# Reshaping a nanobody against an alphaproteobacterial lysozyme

The surface this nanobody covered, on a lysozyme from Alphaproteobacteria, centered on a glutamate-rich helix near the N-terminus and the loop that followed it. All three of the nanobody's binding loops, CDR1, CDR2 and CDR3, reached this patch.

Target sequence: MIVSEEGLEFLVEEEGKEYKAYPDPGPSGYPWTIGVGHTGADVYPGLVWTDEQIREALINDAAVAGSIVNGHVTVPLTQSQFDALVSFVFNIGQGIPGQRDGFVWLRSGYHSTMLRKLNAGDYKGAADEFPKWANPPLPGLIRRRAKEREMFLRGIV

Starting nanobody: EVQLQASGGGLVQAGGSLRLSCAASGSTVSFDIMAWYRQSPGKERELVAKSILGRVSYADSVKGRFTISNDAAKNTVDLQMNSLKPEDTAVYYCNARGFRRPGGEVLREEVWGQGTQVTVSS

The predicted pose of the binder on its target:
């Protein structure tokens, strides 16, 4: 599956867009961010992007998130469910055993509860995991997880 | 304060063309998502064309006939309408949305233009 136009619009709305690299508001100042939520070793103070660079990075970053969802989810997804998961993975990442909790991997080395419930066919149980991923519990992050959960449930009557 | 001014509407014969233009005034706010909507009498407003950071999409009813374009430096969004049909008769509205995140909460801005009437005679 590929992220829809609605899914890309949601990413722009939730991540915002900036032409100039800016630091994380936390105490470390990392990671530095540019464009639509893009981080990485290619982002440094004073970096400026064009609209074309921002668009290209967004499409590539969304595709990476989409490939992680496609590679680990073994049950059928609606487009709205896929887009919600892409937004989640875009923001949280897939995780790294021993280091970082994410959509696929917890620090413990287990799969996330969201992924385990989803692959067991428990779509509603998976949806209820979104709110647990608002750390720190910033109002904007809480609202984003709620919007992602709502988008995920849109296909479930 | 930013305002959108839509222009270019009018009366045209079927098969003709019009170019709608929507210009921002006031601030230098950049817009990330721009769209044209239309509303016929007694019907709900419908999306006609959208640009998300330059990626364009169209309603099925206008594909191949309409083209959305934007100039971020001038804060304009245009709708070129070709091969017009009587069913394209509507009030056309432009919409622009910007999302800034300079290290904190996303600052969301949305602006609507006033409608411009397009009438296509048979």
């Amino acid at each position: 599956m590929i992220v829809s136009e609605e899914g890309l619009e949601f990413l722009v709305e939730e991540e915002g867009k900036e032409y100039k690299a800016y630091p994380d508001p936390g105490p470390s100042g990392y990671p530095w961010t540019i464009g639509v939520g893009h981080t990485g070793a290619d982002v440094y103070p004073g970096l400026v992007w064009t609209d074309e660079q921002i668009r290209e990075a967004l499409i590539n970053d969304a595709a990476v998130a989409g490939s992680i969802v496609n590679g680990h989810v073994t049950v059928p997804l609606t487009q709205s469910q896929f887009d919600a998961l892409v937004s989640f993975v875009f923001n949280i990442g897939q995780g790294i055993p021993g280091q970082r909790d994410g959509f696929v991997w917890l620090r413990s080395g287990y799969h996330s509860t969201m992924l385990r419930k989803l692959n067991a066919g428990d779509y509603k149980g998976a949806a209820d995991e979104f709110p647990k991923w608002a750390n720190p519990p910033l109002p904007g992050l809480i609202r984003r997880r709620a919007k992602e959960r709502e988008m995920f449930l849109r296909g479930i009557v | 304060e930013v305002q959108l001014q839509a222009s270019g509407g009018g009366l045209v014969q079927a098969g003709g063309s019009l170019r709608l233009s929507c210009a921002a005034s006031g601030s230098t706010v950049s817009f990330d998502i721009m769209a044209w909507y239309r509303q016929s009498p007694g019907k709900e407003r419908e999306l006609v064309a959208k640009s998300i950071l330059g990626r364009v999409s169209y309603a099925d009813s206008v594909k191949g006939r309409f083209t959305i374009s934007n100039d971020a430096a001038k804060n304009t969004v245009d709708l070129q309408m070709n091969s017009l049909k009587p069913e394209d008769t509507a009030v056309y509205y432009c919409n622009a949305r910007g999302f800034r995140r300079p290290g904190g909460e996303v600052l969301r801005e949305e602006v609507w233009g006033q409608g411009t009437q397009v009438t296509v005679s048979s």

Residues are numbered sequentially along each chain, without an antibody numbering scheme. Every structure and outcome here was computed, and none was checked by experiment. Each step made one or more replacements in the incumbent, the best design up to that point, and was judged against it.

## Step 1: Gly54Ala

With Gly54Ala in CDR2, the nanobody was predicted to bind worse. The glycine had only grazed the target's Arg55, and the alanine variant could not be placed reliably on the target. So faint a contact explained little, though glycine may have allowed a backbone shape that alanine resisted. The starting design stayed.

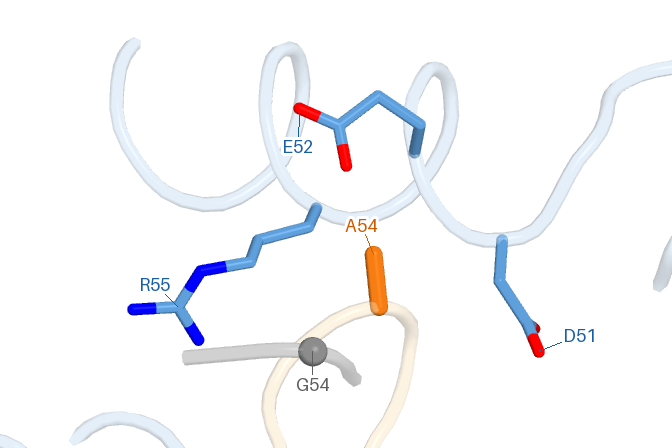
Gly54Ala near target Asp51, Glu52 and Arg55, with the old side chain in gray, the new one in orange and target residues in blue. The close-ups each come from a single predicted structure, whose polar contacts are dashed; the text goes by what most predictions agree on, which may be fewer bonds.

## Step 2: Arg101Gln

Arg101Gln, in CDR3, ranked worse and was dropped. The arginine had formed a salt bridge with target Glu15, rested against Tyr22 and hydrogen-bonded through its backbone to Glu18. No dependable pose emerged with glutamine. Being shorter and neutral, it was probably a poor substitute beside an acidic residue and an aromatic ring.

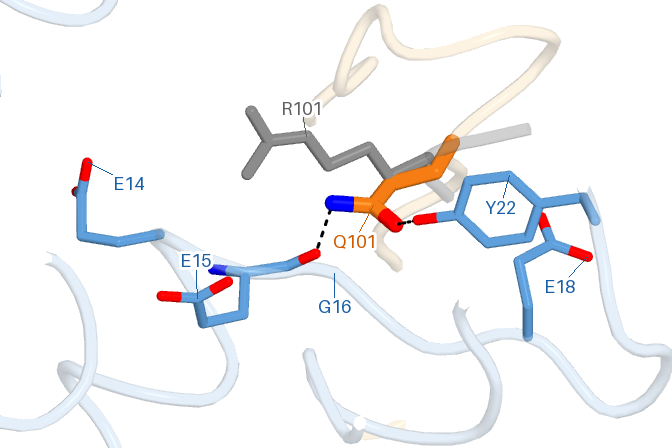
Arg101Gln with target Glu15, Glu18 and Tyr22.

## Step 3: Arg100Lys

The neighboring CDR3 replacement, Arg100Lys, was expected to make a weaker binder. Arg100 had paired with target Glu18, whereas the lysine variant's placement was uncertain. Lysine kept the positive charge, so simple electrostatics did not account for the result. The incumbent remained.

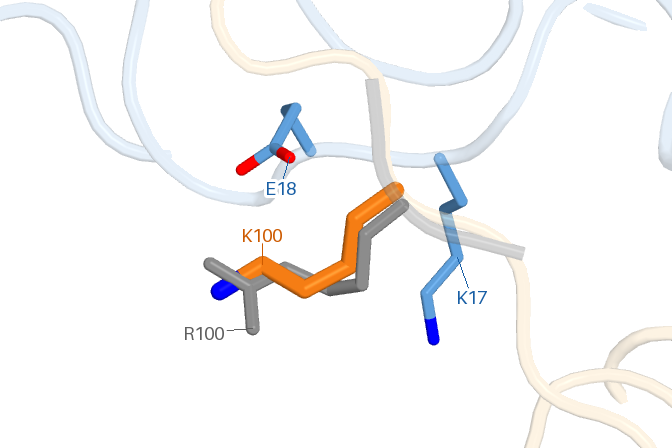
Arg100Lys beside target Lys17 and Glu18.

## Step 4: Arg97Tyr

Arg97Tyr ranked worse than the incumbent and was discarded. From the base of CDR3, the arginine had made salt bridges to target Glu9 and Glu13, a helical turn apart. The tyrosine variant lacked a trustworthy pose, plausibly because a neutral ring could not balance those carboxylates.

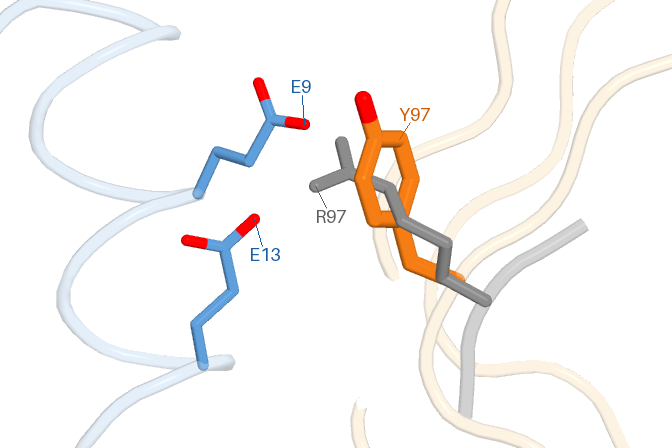
Arg97Tyr facing target Glu9 and Glu13.

## Step 5: Pro102Arg

With Pro102Arg in CDR3, the design was predicted to bind better and became the incumbent. The proline had brushed target Glu18, and the arginine made no lasting contact at all. The changes appeared next door: binder Arg101 gained packing against Glu18 and a hydrogen bond to Tyr22, while binder Arg100 lost its salt bridge to Glu18. Removing proline's rigid ring may have let the loop settle differently.

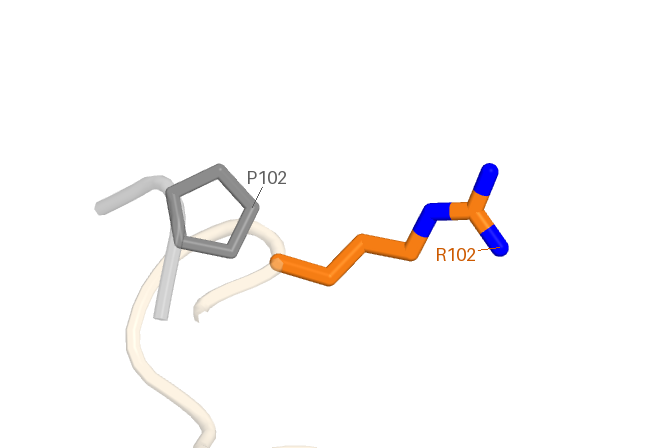
Pro102Arg, with the old binder laid onto the new pose and no target residue near enough to draw.

## Step 6: Arg97His

Arg97His was expected to be a far weaker binder, and it was not kept. The salt bridges to target Glu9 and Glu13 gave way to a complex that could not be modelled with confidence. Histidine is short and mostly uncharged at neutral pH. Together with the tyrosine result, this suggested that the position needed arginine's reach and charge.

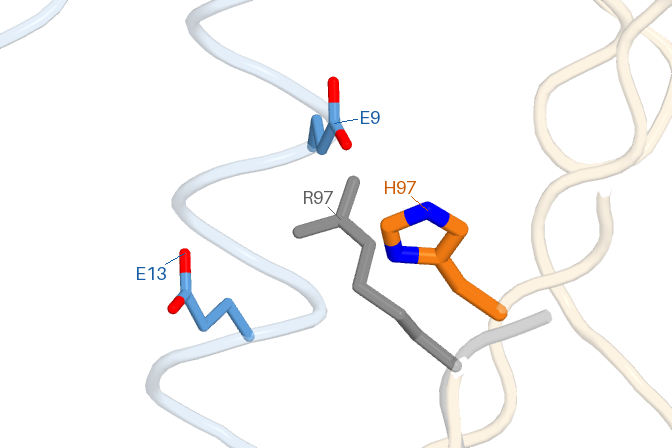
Arg97His opposite target Glu9 and Glu13.

## Step 7: Ile52Lys

Ile52Lys, in CDR2, ranked far worse, leaving the incumbent in place. Isoleucine had lain against target Glu5 and Glu9, and the lysine variant found no convincing pose. Lysine might seem a natural partner for glutamates, but their side chains also offer nonpolar stems. A charge probably fitted badly into this closely packed spot.

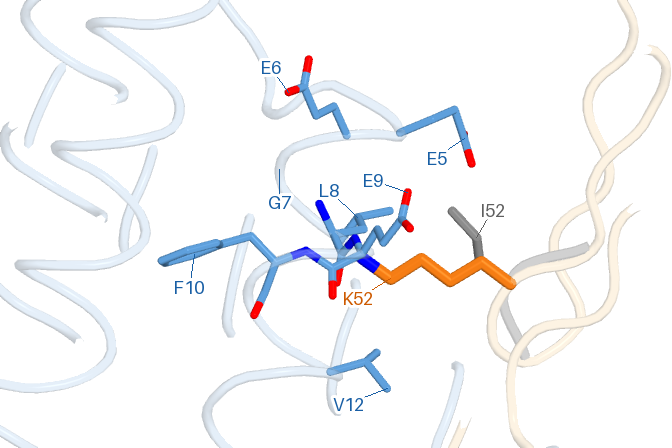
Ile52Lys laid onto the earlier design's pose, along the target stretch from Glu5 to Val12.

## Step 8: Asp32Ala and Ser57Thr

Combining Asp32Ala in CDR1 with Ser57Thr in CDR2 gave a design predicted to bind worse. The aspartate had nestled against target Lys17 and formed a salt bridge with it, while the serine lightly touched target Glu5. The variant had no reliable pose, and neither replacement could be blamed individually. Both were set aside.

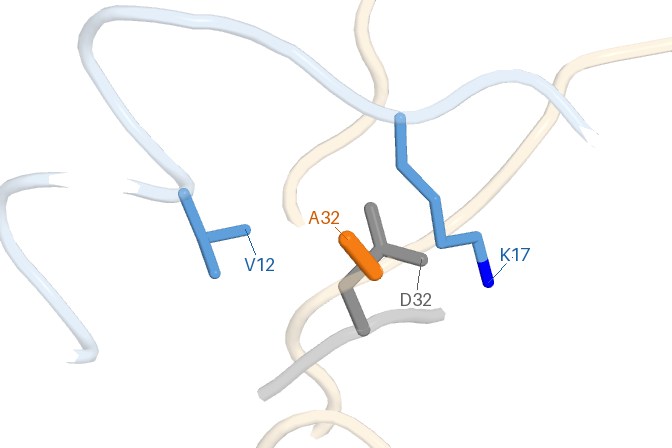
Asp32Ala near target Val12 and Lys17.

## Step 9: Val29Glu and Gly104Tyr

Val29Glu in CDR1 and Gly104Tyr in CDR3 together ranked better, and both were carried forward. Position 29 had no persistent target contact before or after. Gly104 had only skimmed target Pro25, but tyrosine packed against Pro25 and Leu138 and hydrogen-bonded to the backbone of Gly26. An aromatic ring with a polar tip suited that mix of nonpolar side chains and exposed backbone.

Binder Glu105 also gained a salt bridge to target Arg143 and a hydrogen bond to the Gly140 backbone. Binder Arg101 paired with Glu15 but lost its hydrogen bond to Tyr22, and binder Arg55 left Leu8. The tyrosine looked the likelier contributor, although it was never tested alone.

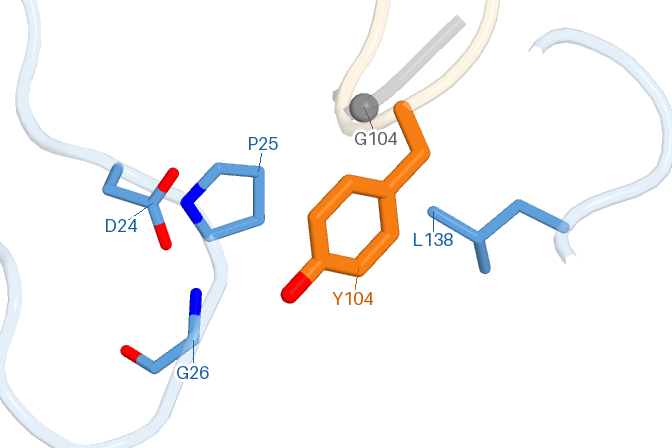
Gly104Tyr with target Pro25, Gly26 and Leu138.

## Step 10: Asp32Asn

Asp32Asn was predicted to bind far worse and was rejected. Asparagine still lay against target Lys17 and added contact with Val12, but the salt bridge disappeared, and binder Leu53 lost its own contact with Val12. A polar amide may have sat awkwardly there, though these modest shifts did not clearly explain so large a drop.

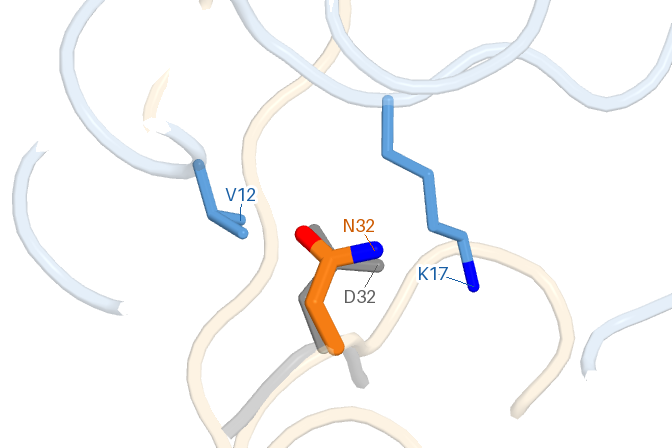
Asp32Asn beside target Val12 and Lys17.

## Step 11: Ile33Tyr and Arg100Thr

Ile33Tyr in CDR1, paired with Arg100Thr in CDR3, ranked far worse. Ile33 had leaned on target Glu9, while Arg100 by now sat near the like charge of target Lys17. The variant could not be docked convincingly. Tyrosine might have crowded the helix, but the effects of the replacements could not be separated, and neither was kept.

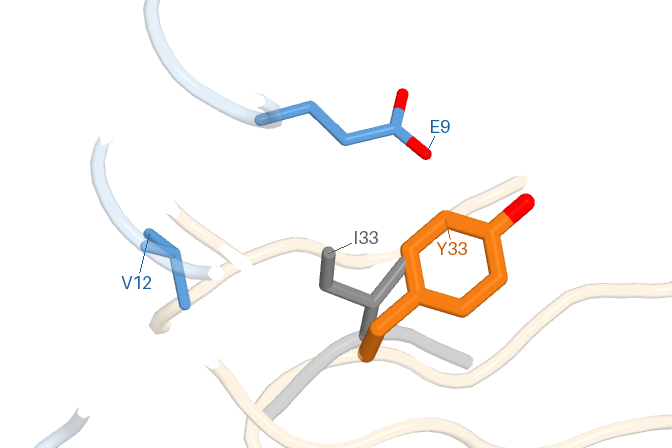
Ile33Tyr laid onto the earlier design's pose, next to target Glu9 and Val12.

## Step 12: Leu53Ala

The CDR2 replacement Leu53Ala was expected to yield a weaker binder. Leucine had packed against target Val12 and Lys17, with a backbone hydrogen bond to target Arg55. Alanine merely rested against that arginine.

Elsewhere, binder Glu29 gained backbone hydrogen bonds to Lys17 and Tyr19, and binder Ile52 reached Leu8. CDR3, however, lost the bond from Arg101 to Glu18 and the links from Glu105 to Gly140 and Arg143. Leucine's bulk seemed to help seat the whole nanobody, and it stayed.

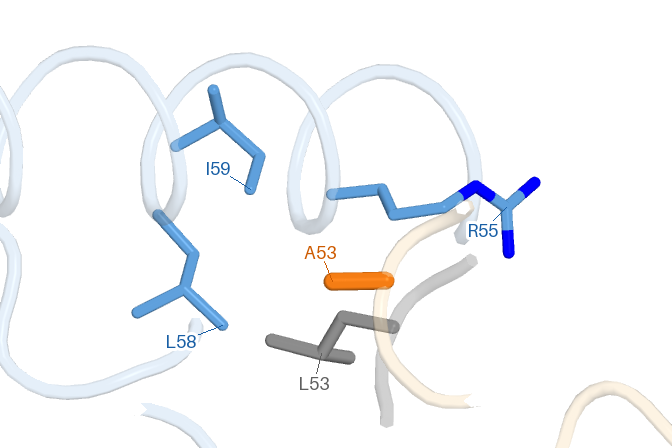
Leu53Ala near target Arg55, Leu58 and Ile59, with the old binder laid onto the new pose.

## Step 13: Lys50Leu and Ile52Pro

A design with Lys50Leu and Ile52Pro, both in CDR2, was predicted to bind far worse. Lys50 had formed a salt bridge with target Glu9, and Ile52 had packed against Glu5 and Glu9. No credible pose remained. Either the lost charge or proline's constraint on the backbone could have been responsible, and the incumbent held.

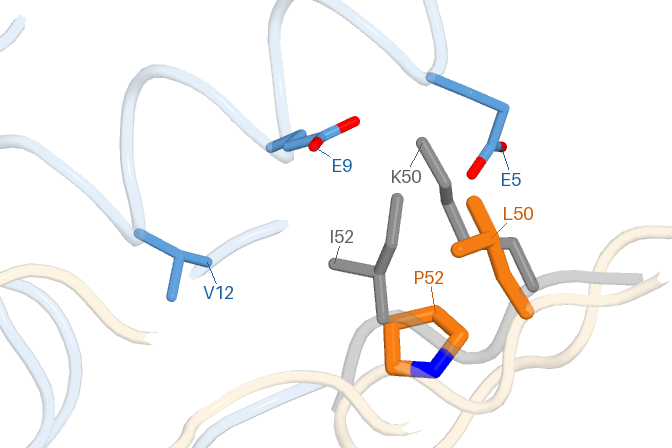
Lys50Leu and Ile52Pro laid onto the earlier design's pose, with target Glu5, Glu9 and Val12.

## Step 14: Leu53Lys and Arg55Glu

Leu53Lys with Arg55Glu, again in CDR2, ranked far worse and was abandoned. Leu53 had contacted target Val12, Lys17 and Arg55, while the binder's own Arg55 had paired with target Glu5. The variant's position on the target was unresolved. Each replacement risked repulsion, with lysine near basic residues and glutamate near an acidic one, but their shares were unknown.

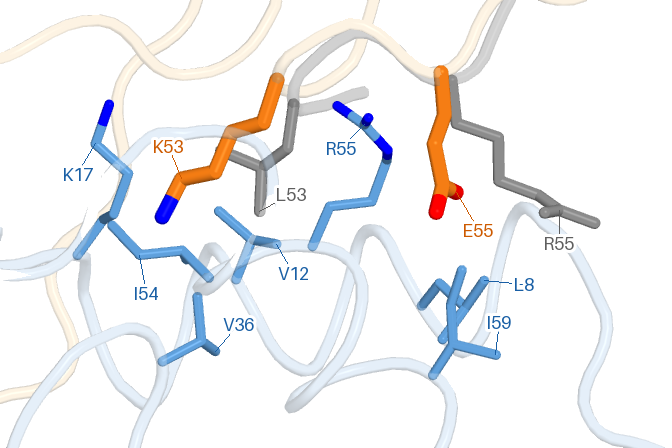
Leu53Lys and Arg55Glu laid onto the earlier design's pose, among target residues including Leu8, Val12, Lys17 and Arg55.

## Step 15: Ile52Leu

Ile52Leu was expected to be a stronger binder and took over as the incumbent. Where isoleucine had touched target Glu5 and Glu9, leucine packed against Leu8, Glu9 and Val12. Branching one carbon farther from the backbone apparently suited the helix's hydrophobic residues. The gain came even though binder Leu53 lost contact with Val12, and binder Glu105 and Arg108 lost hydrogen bonds to the backbones of Gly140 and Glu13, respectively.

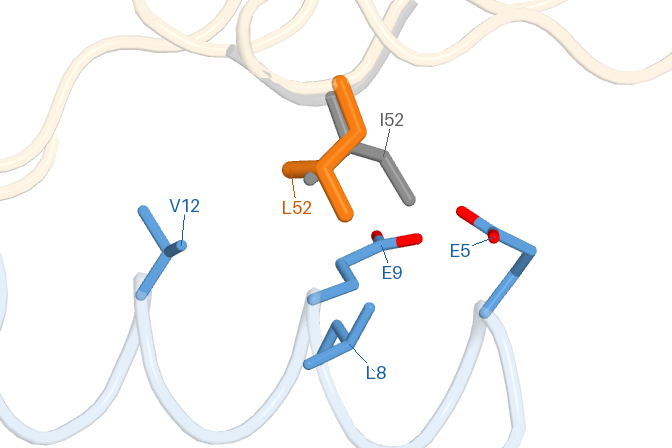
Ile52Leu against target Glu5, Leu8, Glu9 and Val12.

## Step 16: Arg55Leu

Arg55Leu, in the binder's CDR2, ranked better and was retained. The arginine had lain against target Glu5 and Leu8, forming a salt bridge with the former. Leucine instead packed against the target's Arg55 and Ile59. Nonpolar packing, and one less positive charge near that target arginine, may have outweighed the lost ion pair.

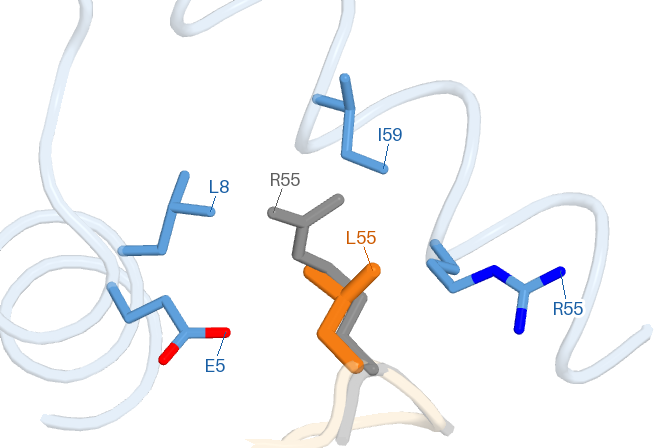
Binder Arg55Leu with target Glu5, Leu8, Arg55 and Ile59.

## Step 17: Asp32Ala and Val56Leu

Asp32Ala in CDR1, this time with Val56Leu in CDR2, was predicted to bind better, and the pair joined the incumbent. Alanine kept the packing against target Lys17 but gave up the salt bridge and the contact with Val12. Val56 had grazed target Glu5, while leucine had no consistent contact. Binder Phe31 gained a backbone hydrogen bond to Lys17, Phe99 packed against Gly16, and Arg108 gained a salt bridge to Glu14.

The Lys17 salt bridge was evidently dispensable here, so its loss alone was an unlikely explanation for the asparagine result. A smaller residue may have let CDR1 sit closer. Yet both the partner replacement and the background differed from step 8, so alanine could not take sole credit.

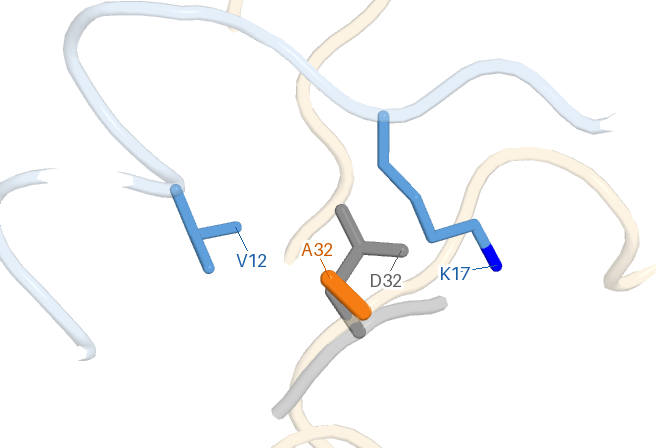
Asp32Ala alongside target Val12 and Lys17.

## Step 18: Phe31Leu and Arg100Glu

Phe31Leu in CDR1 and Arg100Glu in CDR3 ranked about the same as the incumbent, which stayed. Leucine preserved the hydrogen bond to target Lys17, as might be expected of a backbone interaction. Position 100 only brushed target Glu18 with either charge. Binder Arg101 gained packing and a salt bridge with Glu15, and framework Ala72 met target Asp51, without a net benefit.

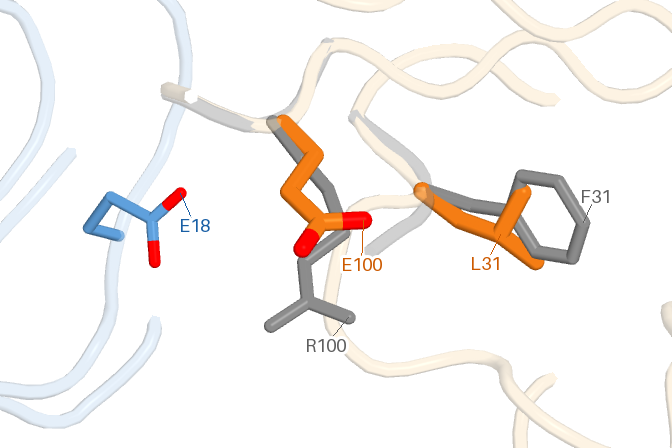
Phe31Leu and Arg100Glu, with target Glu18.

## The final design and the target's preferences

The best design came from step 17 and carried Val29Glu, Asp32Ala, Ile52Leu, Arg55Leu, Val56Leu, Pro102Arg and Gly104Tyr. It was predicted to bind far better than the starting nanobody, with a confidently modelled interface.

Final nanobody: EVQLQASGGGLVQAGGSLRLSCAASGSTESFAIMAWYRQSPGKERELVAKSLLGLLSYADSVKGRFTISNDAAKNTVDLQMNSLKPEDTAVYYCNARGFRRRGYEVLREEVWGQGTQVTVSS

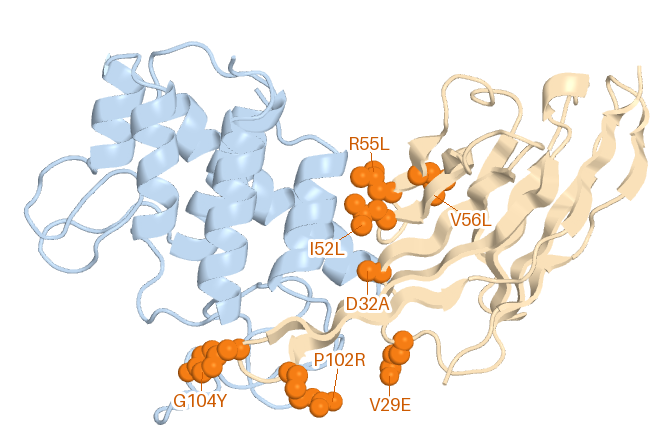
The final complex, with the target in pale blue, the binder in pale orange and side chains that differ from the start as orange spheres.

Along the acidic helix, the predictions favored long, positive side chains. Binder Arg97 bridged Glu9 and Glu13, Lys50 paired with Glu9, and Arg108 paired with Glu14. Beside them, the preference was for aliphatic packing: Leu52 on target Leu8 and Val12, Ile33 on Glu9, and Leu53 on Lys17, Ile54 and Arg55. Leucine also outranked arginine at binder position 55, although it was not among the final model's clear contacts.

The target loop after the helix was held largely by backbone hydrogen bonds from binder Glu29, Phe31, Phe99 and Arg101, with Arg101 also resting on Tyr22. At the edge, the favored designs placed the aromatic Tyr104 on target Pro25 and Leu138, and the acidic Glu105 against Arg143.

The predictions argued against neutral rings at binder position 97, glutamine at 101, lysine at 52, asparagine at 32 and alanine at 53 or 54. Overall, they favored keeping the salt bridges to the middle of the acidic helix, fitting nonpolar side chains closely beside them, and extending CDR3's contacts onto the neighboring loops.